Mutating a nanobody against MazF

The target is the mRNA interferase MazF from the endosymbiont DhMRE of Dentiscutata heterogama.

Target sequence: MASGEVKKGEVYLYWIGRKEARGSEIKKIRPGVVVFTDNLNKWNYRFIVAPITKRTKTFLDFEVPVIVNNKEGLAILDQIKTVDKSRLIKKLGKLTEKEMLMIREKIDLVFD

Starting nanobody, numbered sequentially along the chain: EVQLVESGGGLVQAGGSLRLSCVASGIDIRRTVMAWYRQPPGNERDWVATIIGRITDYADSVKGRFTVSRDNAKNTLYLQMNSLEPEDTATYYCWDVNRRIWGQGTLVTVSS

The two are predicted to dock like this:
């Protein structure tokens, strides 16, 4: 579980999937960048996270090249998810201001 | 000044449906990260759904039963609630994520 305050532009390993009583938990762990924060109060921290893939060739306008820990990838802005803090596992780094500017520009395409 | 005004709540039997509305003024919901939250009696506010442009995301407890939509011409956010259960009883709030502004809430009571 991630500790401390989570900020826009930071990259985390996070999990997605369902925590339910079906006997098996199907979790997919992947890196992602925090694109918005939804912090109601100290107890209700939610984050809007875009996944980062290992693919480096862009095919869609919603994809932004990024570098995390010297590894290239794409932030996929049309696959963003709202997650609570407990799903953020480990901080991997932080995107540059230039990368975040590109993300902001591409997110405008999601708003129609 | 930004205002969010919810309506459409009421008493409904289990298995029924309701559509909630949130009329926004002072902002353009097309360009705003919006969310629905609910507060069951005696409990904290829980995340229900988020809408970011054309992207929607839902809490597991409502996925498949609730649908967020918006009418850009009316600057109005909707929450369509189907297959309602007593556990859905709560005051429902719309929320401007970036500006951290709540509406006044609308009460939904689901009887068994």
């Amino acid at each position: 579980m991630a500790s401390g305050e989570v900020k826009k532009g930071e990259v985390y390993l996070y999990w997605i999937g369902r925590k339910e009583a079906r006997g098996s938990e199907i979790k997919k762990i992947r890196p992602g960048v925090v694109v918005f924060t939804d912090n109601l109060n100290k107890w209700n921290y939610r984050f809007i996270v875009a996944p980062i893939t290992k693919r480096t060739k862009t095919f869609l306008d919603f994809e932004v090249p990024v570098i995390v820990n010297n590894k290239e990838g794409l932030a996929i802005l049309d696959q963003i998810k709202t997650v609570d803090k407990s799903r953020l596992i480990k901080k991997l780094g932080k995107l540059t201001e230039k990368e975040m500017l590109m993300i902001r520009e591409k997110i405008d395409l999601v708003f129609d | 000044e930004v205002q969010l005004v919810e309506s459409g709540g009421g008493l409904v039997q289990a298995g029924g449906s309701l559509r909630l509305s949130c009329v926004a003024s002072g902002i353009d919901i097309r360009r705003t990260v919006m969310a629905w939250y609910r507060q069951p009696p005696g409990n904290e506010r829980d995340w229900v759904a988020t809408i970011i442009g054309r992207i929607t995301d839902y809490a597991d407890s409502v996925k498949g039963r609730f649908t967020v939509s918006r009418d850009n011409a009316k600057n109005t956010l909707y929450l369509q609630m189907n297959s309602l259960e007593p556990e859905d009883t709560a005051t429902y709030y719309c929320w401007d994520v970036n500006r951290r502004i709540w509406g006044q809430g609308t009460l939904v009571t689901v009887s068994s």

Every structure and every verdict on binding here comes from computation, and none from measurement.

Round 1 makes Arg30→Ser in the binder's CDR1 and Asp57→Ala in CDR2. Arg30 only brushes the target's Phe111, while Asp57 forms a salt bridge with its Lys81 and a hydrogen bond to the backbone of Thr82. The variant ranks far worse than the starting design, which remains the baseline. No reliable pose emerges, but alanine can make neither polar interaction, so position 57 is the likelier culprit.

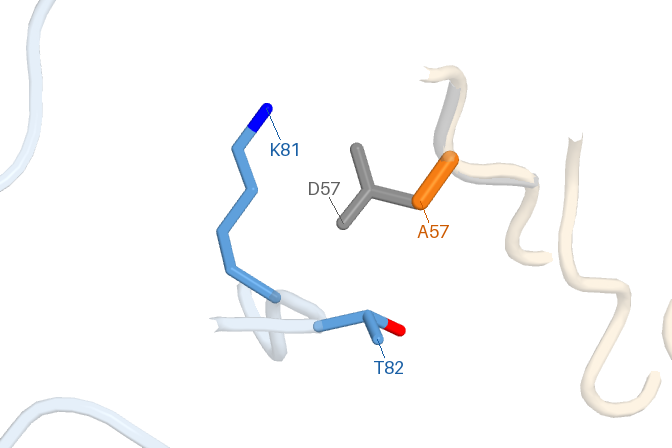
Asp57→Ala beside the target's Lys81 and Thr82, with the variant laid onto the earlier pose, the old side chain gray, the new one orange and target residues blue. These views use one predicted model apiece and draw its polar contacts as dashes; only those that persist from model to model count as bonds in the text.

Round 2 combines Thr32→Tyr, Ile52→Val and Asp57→Leu. Thr32 grazes the target's Phe111, Ile52 in CDR2 lies against its Phe36, Ile48, Ile80 and Phe111, and Asp57 pairs with Lys81. Predicted affinity falls, and the model cannot place the binder with confidence. A shorter side chain in the hydrophobic patch and the missing charge could both contribute.

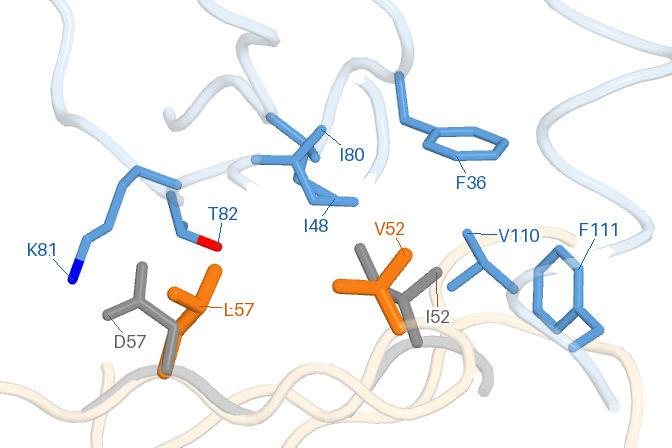
Ile52→Val and Asp57→Leu overlaid on the earlier pose, with the target's Phe36, Ile80, Lys81 and Phe111 among the surrounding residues.

Round 3 tries Ile52→Thr, Gly53→Tyr and, in CDR3, Arg100→Leu. Next to the well-packed Ile52, Gly53 skims the target's Val110 and Phe111, and Arg100 hydrogen-bonds to the backbone of its Asn39. This design comes out far behind in the prediction, without a dependable pose. A hydroxyl among nonpolar residues, a ring in place of glycine and a lost hydrogen-bond donor are all plausible costs.

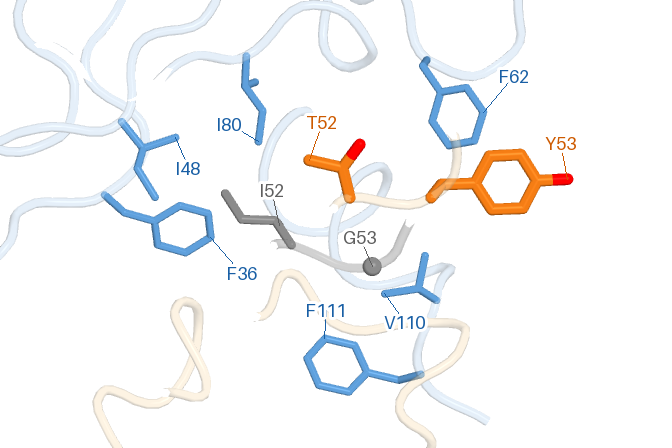
Ile52→Thr and Gly53→Tyr near the target's Phe36, Ile48, Phe62, Ile80, Val110 and Phe111.

In round 4 the mutations are Gly53→Ala and Asp57→Thr, at the light touch on the target's Val110 and Phe111 and at the salt bridge to its Lys81. The pair ranks worse, and its placement is uncertain. Threonine can hydrogen-bond but carries no charge, so polarity alone may not suffice at 57, though the added methyl at 53 could also matter.

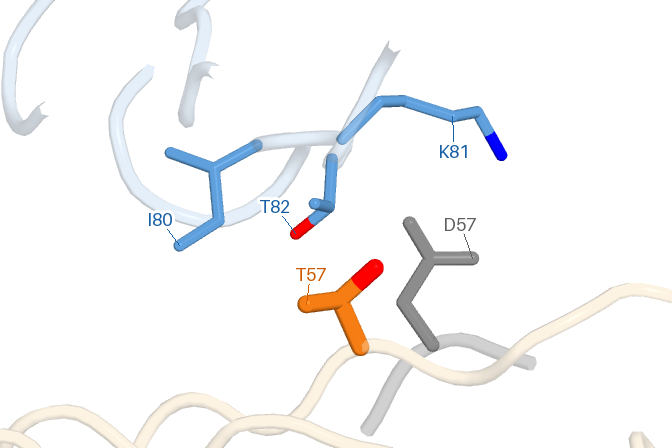
Asp57→Thr with the target's Ile80, Lys81 and Thr82.

Round 5 pairs Thr50→Ile with Asp57→Tyr in CDR2. Thr50 sits at the edge of contact with the target's Ile48 and Thr82, close to where Asp57 holds Lys81. Predicted affinity falls sharply, and no convincing complex forms. Both replacements are larger and less polar, and they may crowd this strand of the target as well as giving up the salt bridge.

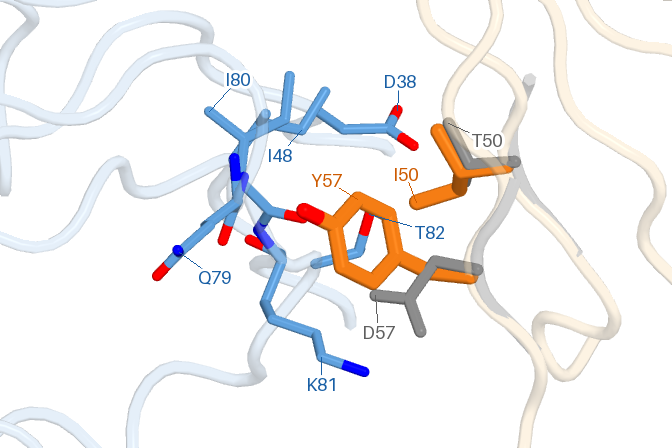
Asp57→Tyr and Thr50→Ile laid onto the earlier pose, near target residues including Ile48, Ile80, Lys81 and Thr82.

Round 6 brings Gly53→Tyr, Arg54→Gly and Asp57→Glu. Between the glancing Gly53 and the salt-bridged Asp57, Arg54 rests on the target's Phe62 and makes a backbone-to-backbone hydrogen bond with its Val110. The result ranks far worse, again with no trustworthy pose. Keeping a negative charge is not enough here: glutamate may be too long, or the other mutations may reshape the loop.

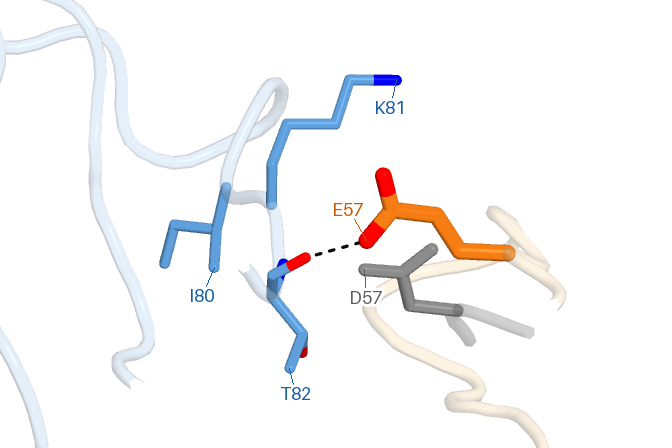
Asp57→Glu next to the target's Ile80, Lys81 and Thr82.

Round 7 makes Ile52→Met and, in CDR3, Asn98→Leu. Ile52 occupies the patch formed by the target's Phe36, Ile48, Ile80 and Phe111, whereas Asn98 hardly reaches Phe36. Predicted affinity rises, and this becomes the baseline. Met52 trades the target's Ile48 for Val110, and Leu98 packs against Phe36, although Arg54 leaves Phe62 and Arg100 loses its bond to Asn39. Methionine's flexible chain may fit the patch better, and leucine suits an aromatic neighbour, but the two effects are not separated.

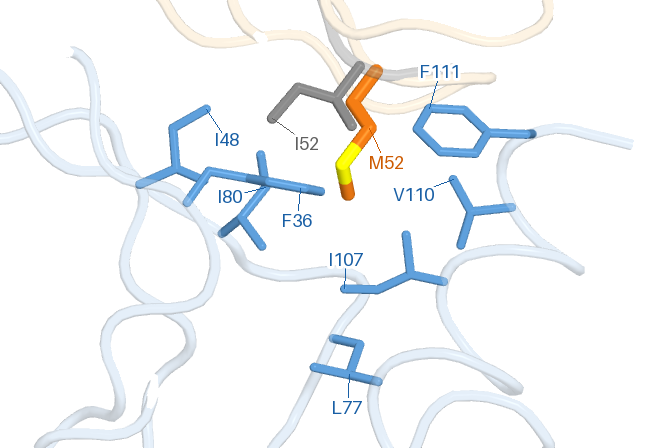
Ile52→Met among the target's Phe36, Ile48, Leu77, Ile80, Ile107, Val110 and Phe111.

Round 8 tests Ile55→Val in CDR2 with Leu98→Asn. Ile55 lies on the target's Asp78, Ile80 and Val110, and Leu98 on its Phe36. The ranking is essentially unchanged, so the baseline stays. Val55 lets go of Val110, and Asn98 again scarcely meets Phe36. Those contacts appear dispensable, which hints that Met52 mattered more than Leu98 in round 7.

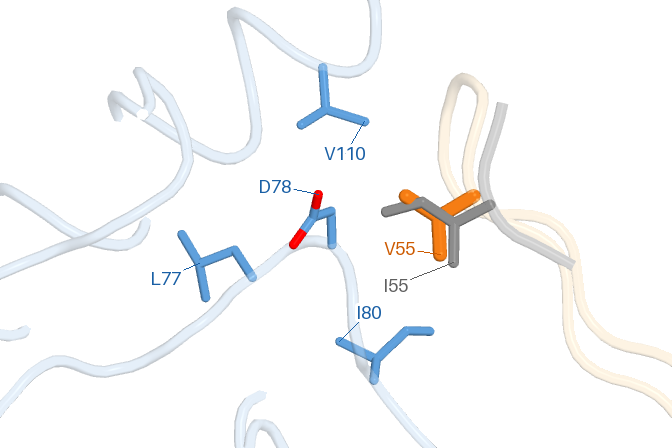
Ile55→Val beside the target's Leu77, Asp78, Ile80 and Val110.

Round 9 introduces Ile29→Val and Arg31→Gly in CDR1 and Val97→Phe in CDR3. Ile29 has no stable contact, Arg31 grazes the target's Phe111 and Asp112, and Val97 leans on its Asp38. The variant comes out ahead in the prediction, and all three mutations carry forward. Phe97 spreads across the target's Phe36, Thr37, Asp38 and Ile48, while Val29 and Gly31 touch little or nothing. The binder's Trp95 loses a hydrogen bond to Asp38, and Leu98 eases off Phe36. The ring probably supplies the gain by covering surface that valine cannot reach.

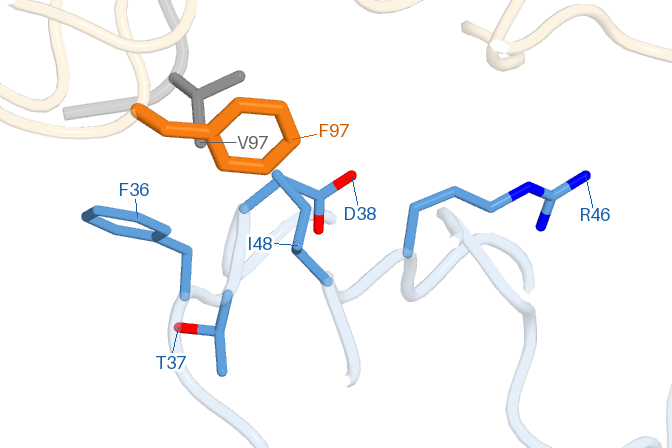
Val97→Phe with the target's Phe36, Thr37, Asp38, Arg46 and Ile48.

Round 10 applies Asp57→Ala and Leu98→Val to this baseline. Asp57 still engages the target's Lys81 and Thr82, and Leu98 now only skims its Phe36 and Arg104. The design ranks worse. Val98 packs against the target's Phe36 and Leu40, but Ala57 merely brushes Asp78 and Ile80. With the salt bridge and backbone hydrogen bond gone, aspartate's removal is the likely cause.

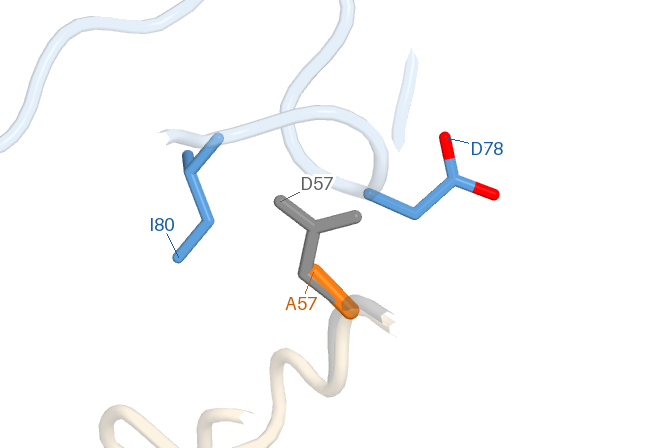
Asp57→Ala near the target's Asp78 and Ile80, with the old binder laid onto the new pose.

Round 11 makes Arg30→Glu, Gly31→Asn and Phe97→Pro. Both CDR1 residues lightly touch the target's Phe111, Arg30 also nears its Asp112, and Phe97 covers the surface around Phe36 and Ile48. Predicted affinity falls steeply, and the pose is unresolved. Proline removes the aromatic ring and constrains the CDR3 backbone, while Glu30 could be repelled by the target's Asp112.

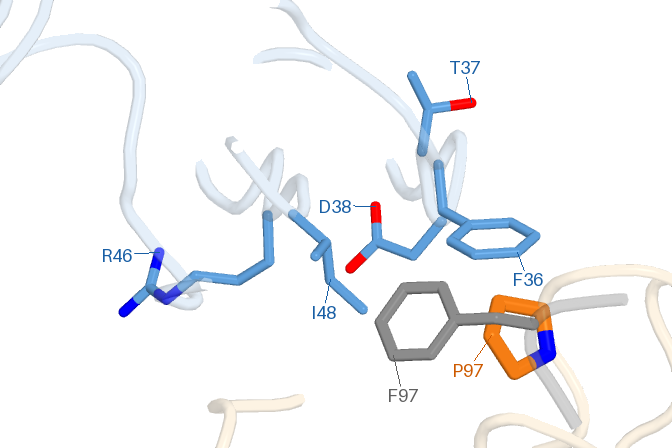
Phe97→Pro superimposed on the earlier pose, with the target's Phe36, Thr37, Asp38, Arg46 and Ile48.

Round 12 couples Thr50→Lys with Arg100→Leu. In this baseline Thr50 hydrogen-bonds to the target's Thr82, and Arg100 to both the backbone and side chain of its Thr37. The variant lands far behind in the prediction and has no credible pose. Leucine cannot replace arginine's hydrogen bonds, and lysine probably puts too much length, and a positive charge, near the target's Lys81.

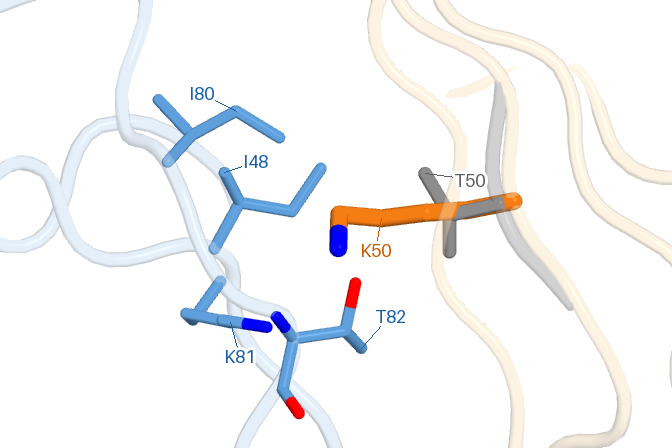
Thr50→Lys laid onto the earlier pose, beside the target's Ile48, Ile80, Lys81 and Thr82.

Round 13 tries Ile55→Leu and Phe97→His. Ile55 rests on the target's Asp78 and Ile80, and Phe97 spans its Phe36, Thr37, Asp38 and Ile48. This combination ranks worse. Leu55 exchanges Ile80 for Phe111, and His97 keeps only Phe36 and Ile48, though the binder's Leu98 returns to Phe36. A smaller, more polar ring seems to fill the site less well, but the shift at 55 may share the blame.

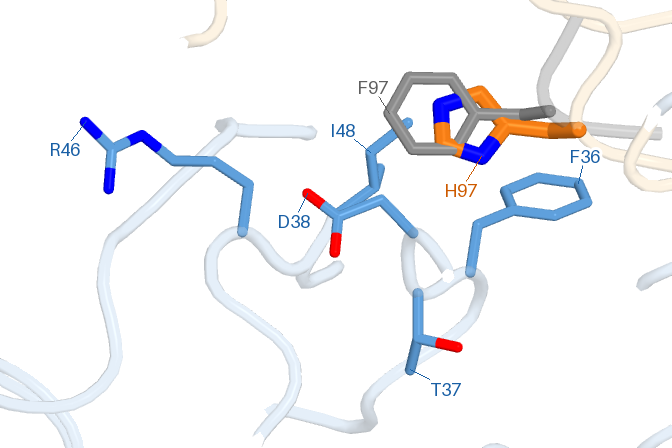
Phe97→His among the target's Phe36, Thr37, Asp38, Arg46 and Ile48.

Round 14 makes Met52→Ile and Phe97→Val, both starting residues. Met52 contacts the target's Ile80, Val110 and Phe111, and Phe97 bridges from its Asp38 to Ile48. Predicted affinity falls. Ile52 resumes its original contacts, and Val97 reaches only Asp38. The binder's Trp95 regains its hydrogen bond, but its Asp46 loses a salt bridge to the target's Arg46, and its Lys63 approaches the like-charged Lys81. The result supports the earlier gains at these positions without dividing the credit.

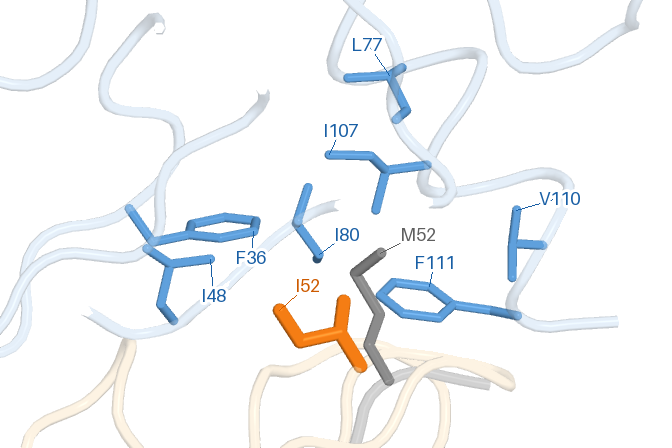
Met52→Ile surrounded by the target's Phe36, Ile48, Leu77, Ile80, Ile107, Val110 and Phe111.

Round 15 combines Asp28→Glu in CDR1 with Phe97→Val. Asp28 makes no lasting contact, while Phe97 lies across the target's Phe36, Thr37, Asp38 and Ile48. The design comes out behind in the prediction. Glu28 stays clear of the target, Val97 retreats to Asp38, and the binder's Arg100 loses its hold on Thr37. Renewed contacts from Trp95 and Leu98 apparently cannot make up for the missing ring.

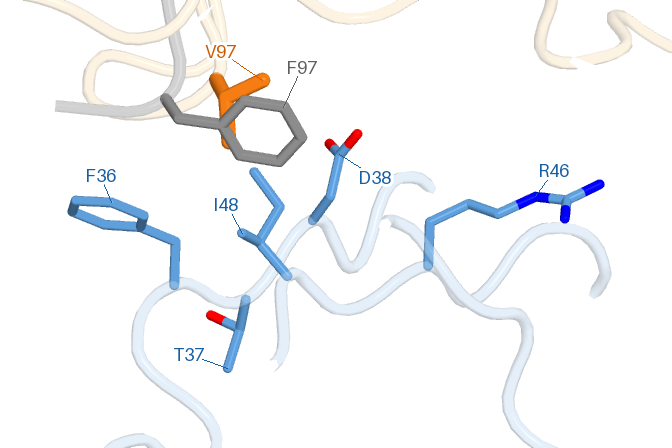
Phe97→Val with the target's Phe36, Thr37, Asp38, Arg46 and Ile48.

Round 16 takes Asp28→Glu together with Arg99→Asn in CDR3. Neither original residue touches the target consistently. The variant ranks better and becomes the baseline. The new residues make no steady contact either, and Met52 slips off the target's Val110, so the contacts do not explain the gain. Since Glu28 is compatible with an improvement, Val97 looks all the more responsible for round 15.

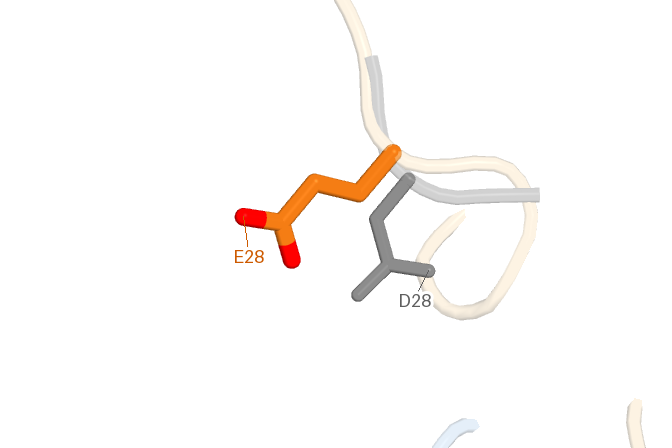
Asp28→Glu, with no target residue close enough to be drawn.

Round 17 makes Gly31→Ala and Arg100→Tyr. Gly31 skims the target's Phe111, and Arg100 hydrogen-bonds to its Thr37 side chain and the backbone of Thr37 and Asp38. Predicted affinity falls. Ala31 touches as lightly as glycine, and Tyr100 only grazes the target's Lys8, Thr37 and Asn39, though the binder's Glu44 gains a contact with Trp43 on the target. Tyrosine, like leucine, probably cannot stand in for a guanidinium group that donates hydrogen bonds in several directions.

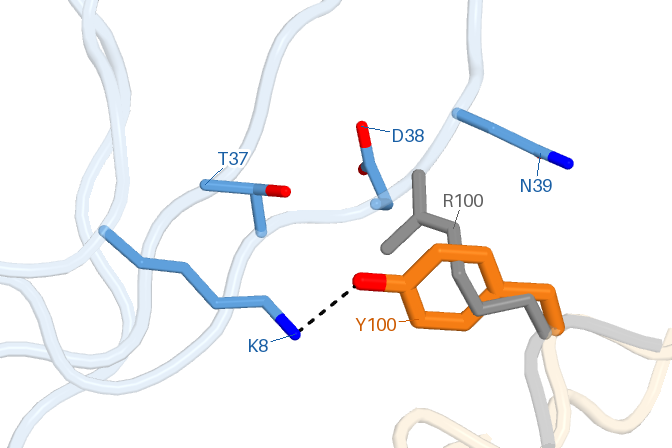
Arg100→Tyr near the target's Lys8, Thr37, Asp38 and Asn39.

Round 18 pairs Met52→Val with Phe97→Trp. Met52 now packs against the target's Ile80, Ile107 and Phe111, and Phe97 keeps its place on Phe36, Thr37, Asp38 and Ile48. The variant ranks worse. Trp97 extends to the target's Arg46 and Phe47, but Val52 falls short of Ile107. In the binder's framework, Tyr37 stops packing on the target's Asp38 and Leu40, and Glu44 loses a hydrogen bond to Asn41. The larger ring may displace the framework, or valine may underfill its patch.

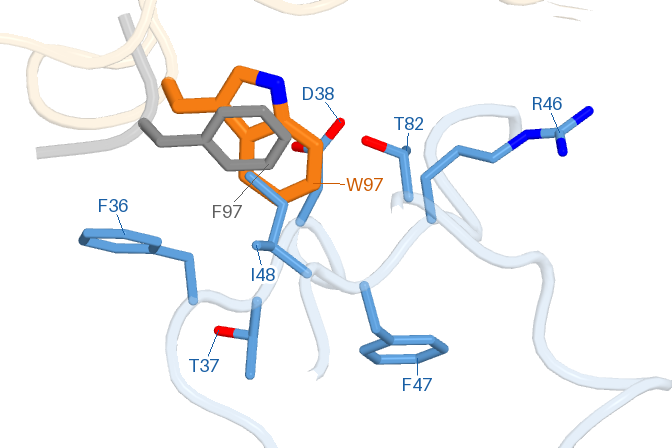
Phe97→Trp among the target's Phe36, Thr37, Asp38, Arg46, Phe47, Ile48 and Thr82.

The best design is the one from round 16, carrying Asp28→Glu, Ile29→Val, Arg31→Gly, Ile52→Met, Val97→Phe, Asn98→Leu and Arg99→Asn. It ranks far better than the start, with moderate confidence in the predicted interface.

Final sequence: EVQLVESGGGLVQAGGSLRLSCVASGIEVRGTVMAWYRQPPGNERDWVATIMGRITDYADSVKGRFTVSRDNAKNTLYLQMNSLEPEDTATYYCWDFLNRIWGQGTLVTVSS

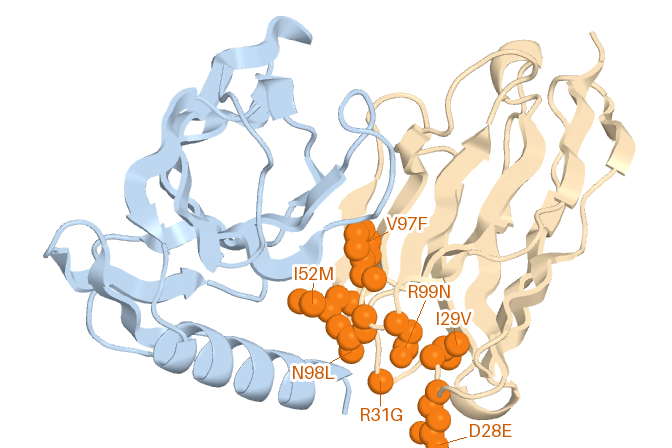
The whole final complex, with the target pale blue, the binder pale orange and side chains that differ from the start as orange spheres.

Against this target, the predictions favor hydrophobic packing flanked by specific polar contacts, though every round changes several residues and each assignment is an inference. The binder does best with a long, flexible methionine at 52 against the target's Ile80, Ile107 and Phe111, and phenylalanine at 97 across its Phe36, Thr37, Asp38 and Ile48. The polar anchors are Asp57 for the target's Lys81 and Thr82, a small hydroxyl-bearing Thr50 for Thr82, and Arg100 for Thr37 and Asp38. The binder's framework also takes part, with Tyr37, Arg45 and Trp102 around the target's Leu40, and Asp46 and Trp47 against its Arg46.

Positions 55 and 98 appear to tolerate some change. The predictions argue against replacing Asp57 or Arg100, putting larger residues at 50 or in place of Gly53, or shortening 52. At 97, designs with valine, proline, histidine or tryptophan all rank below their phenylalanine baseline, so the preference seems to be for a nonpolar ring of just that size.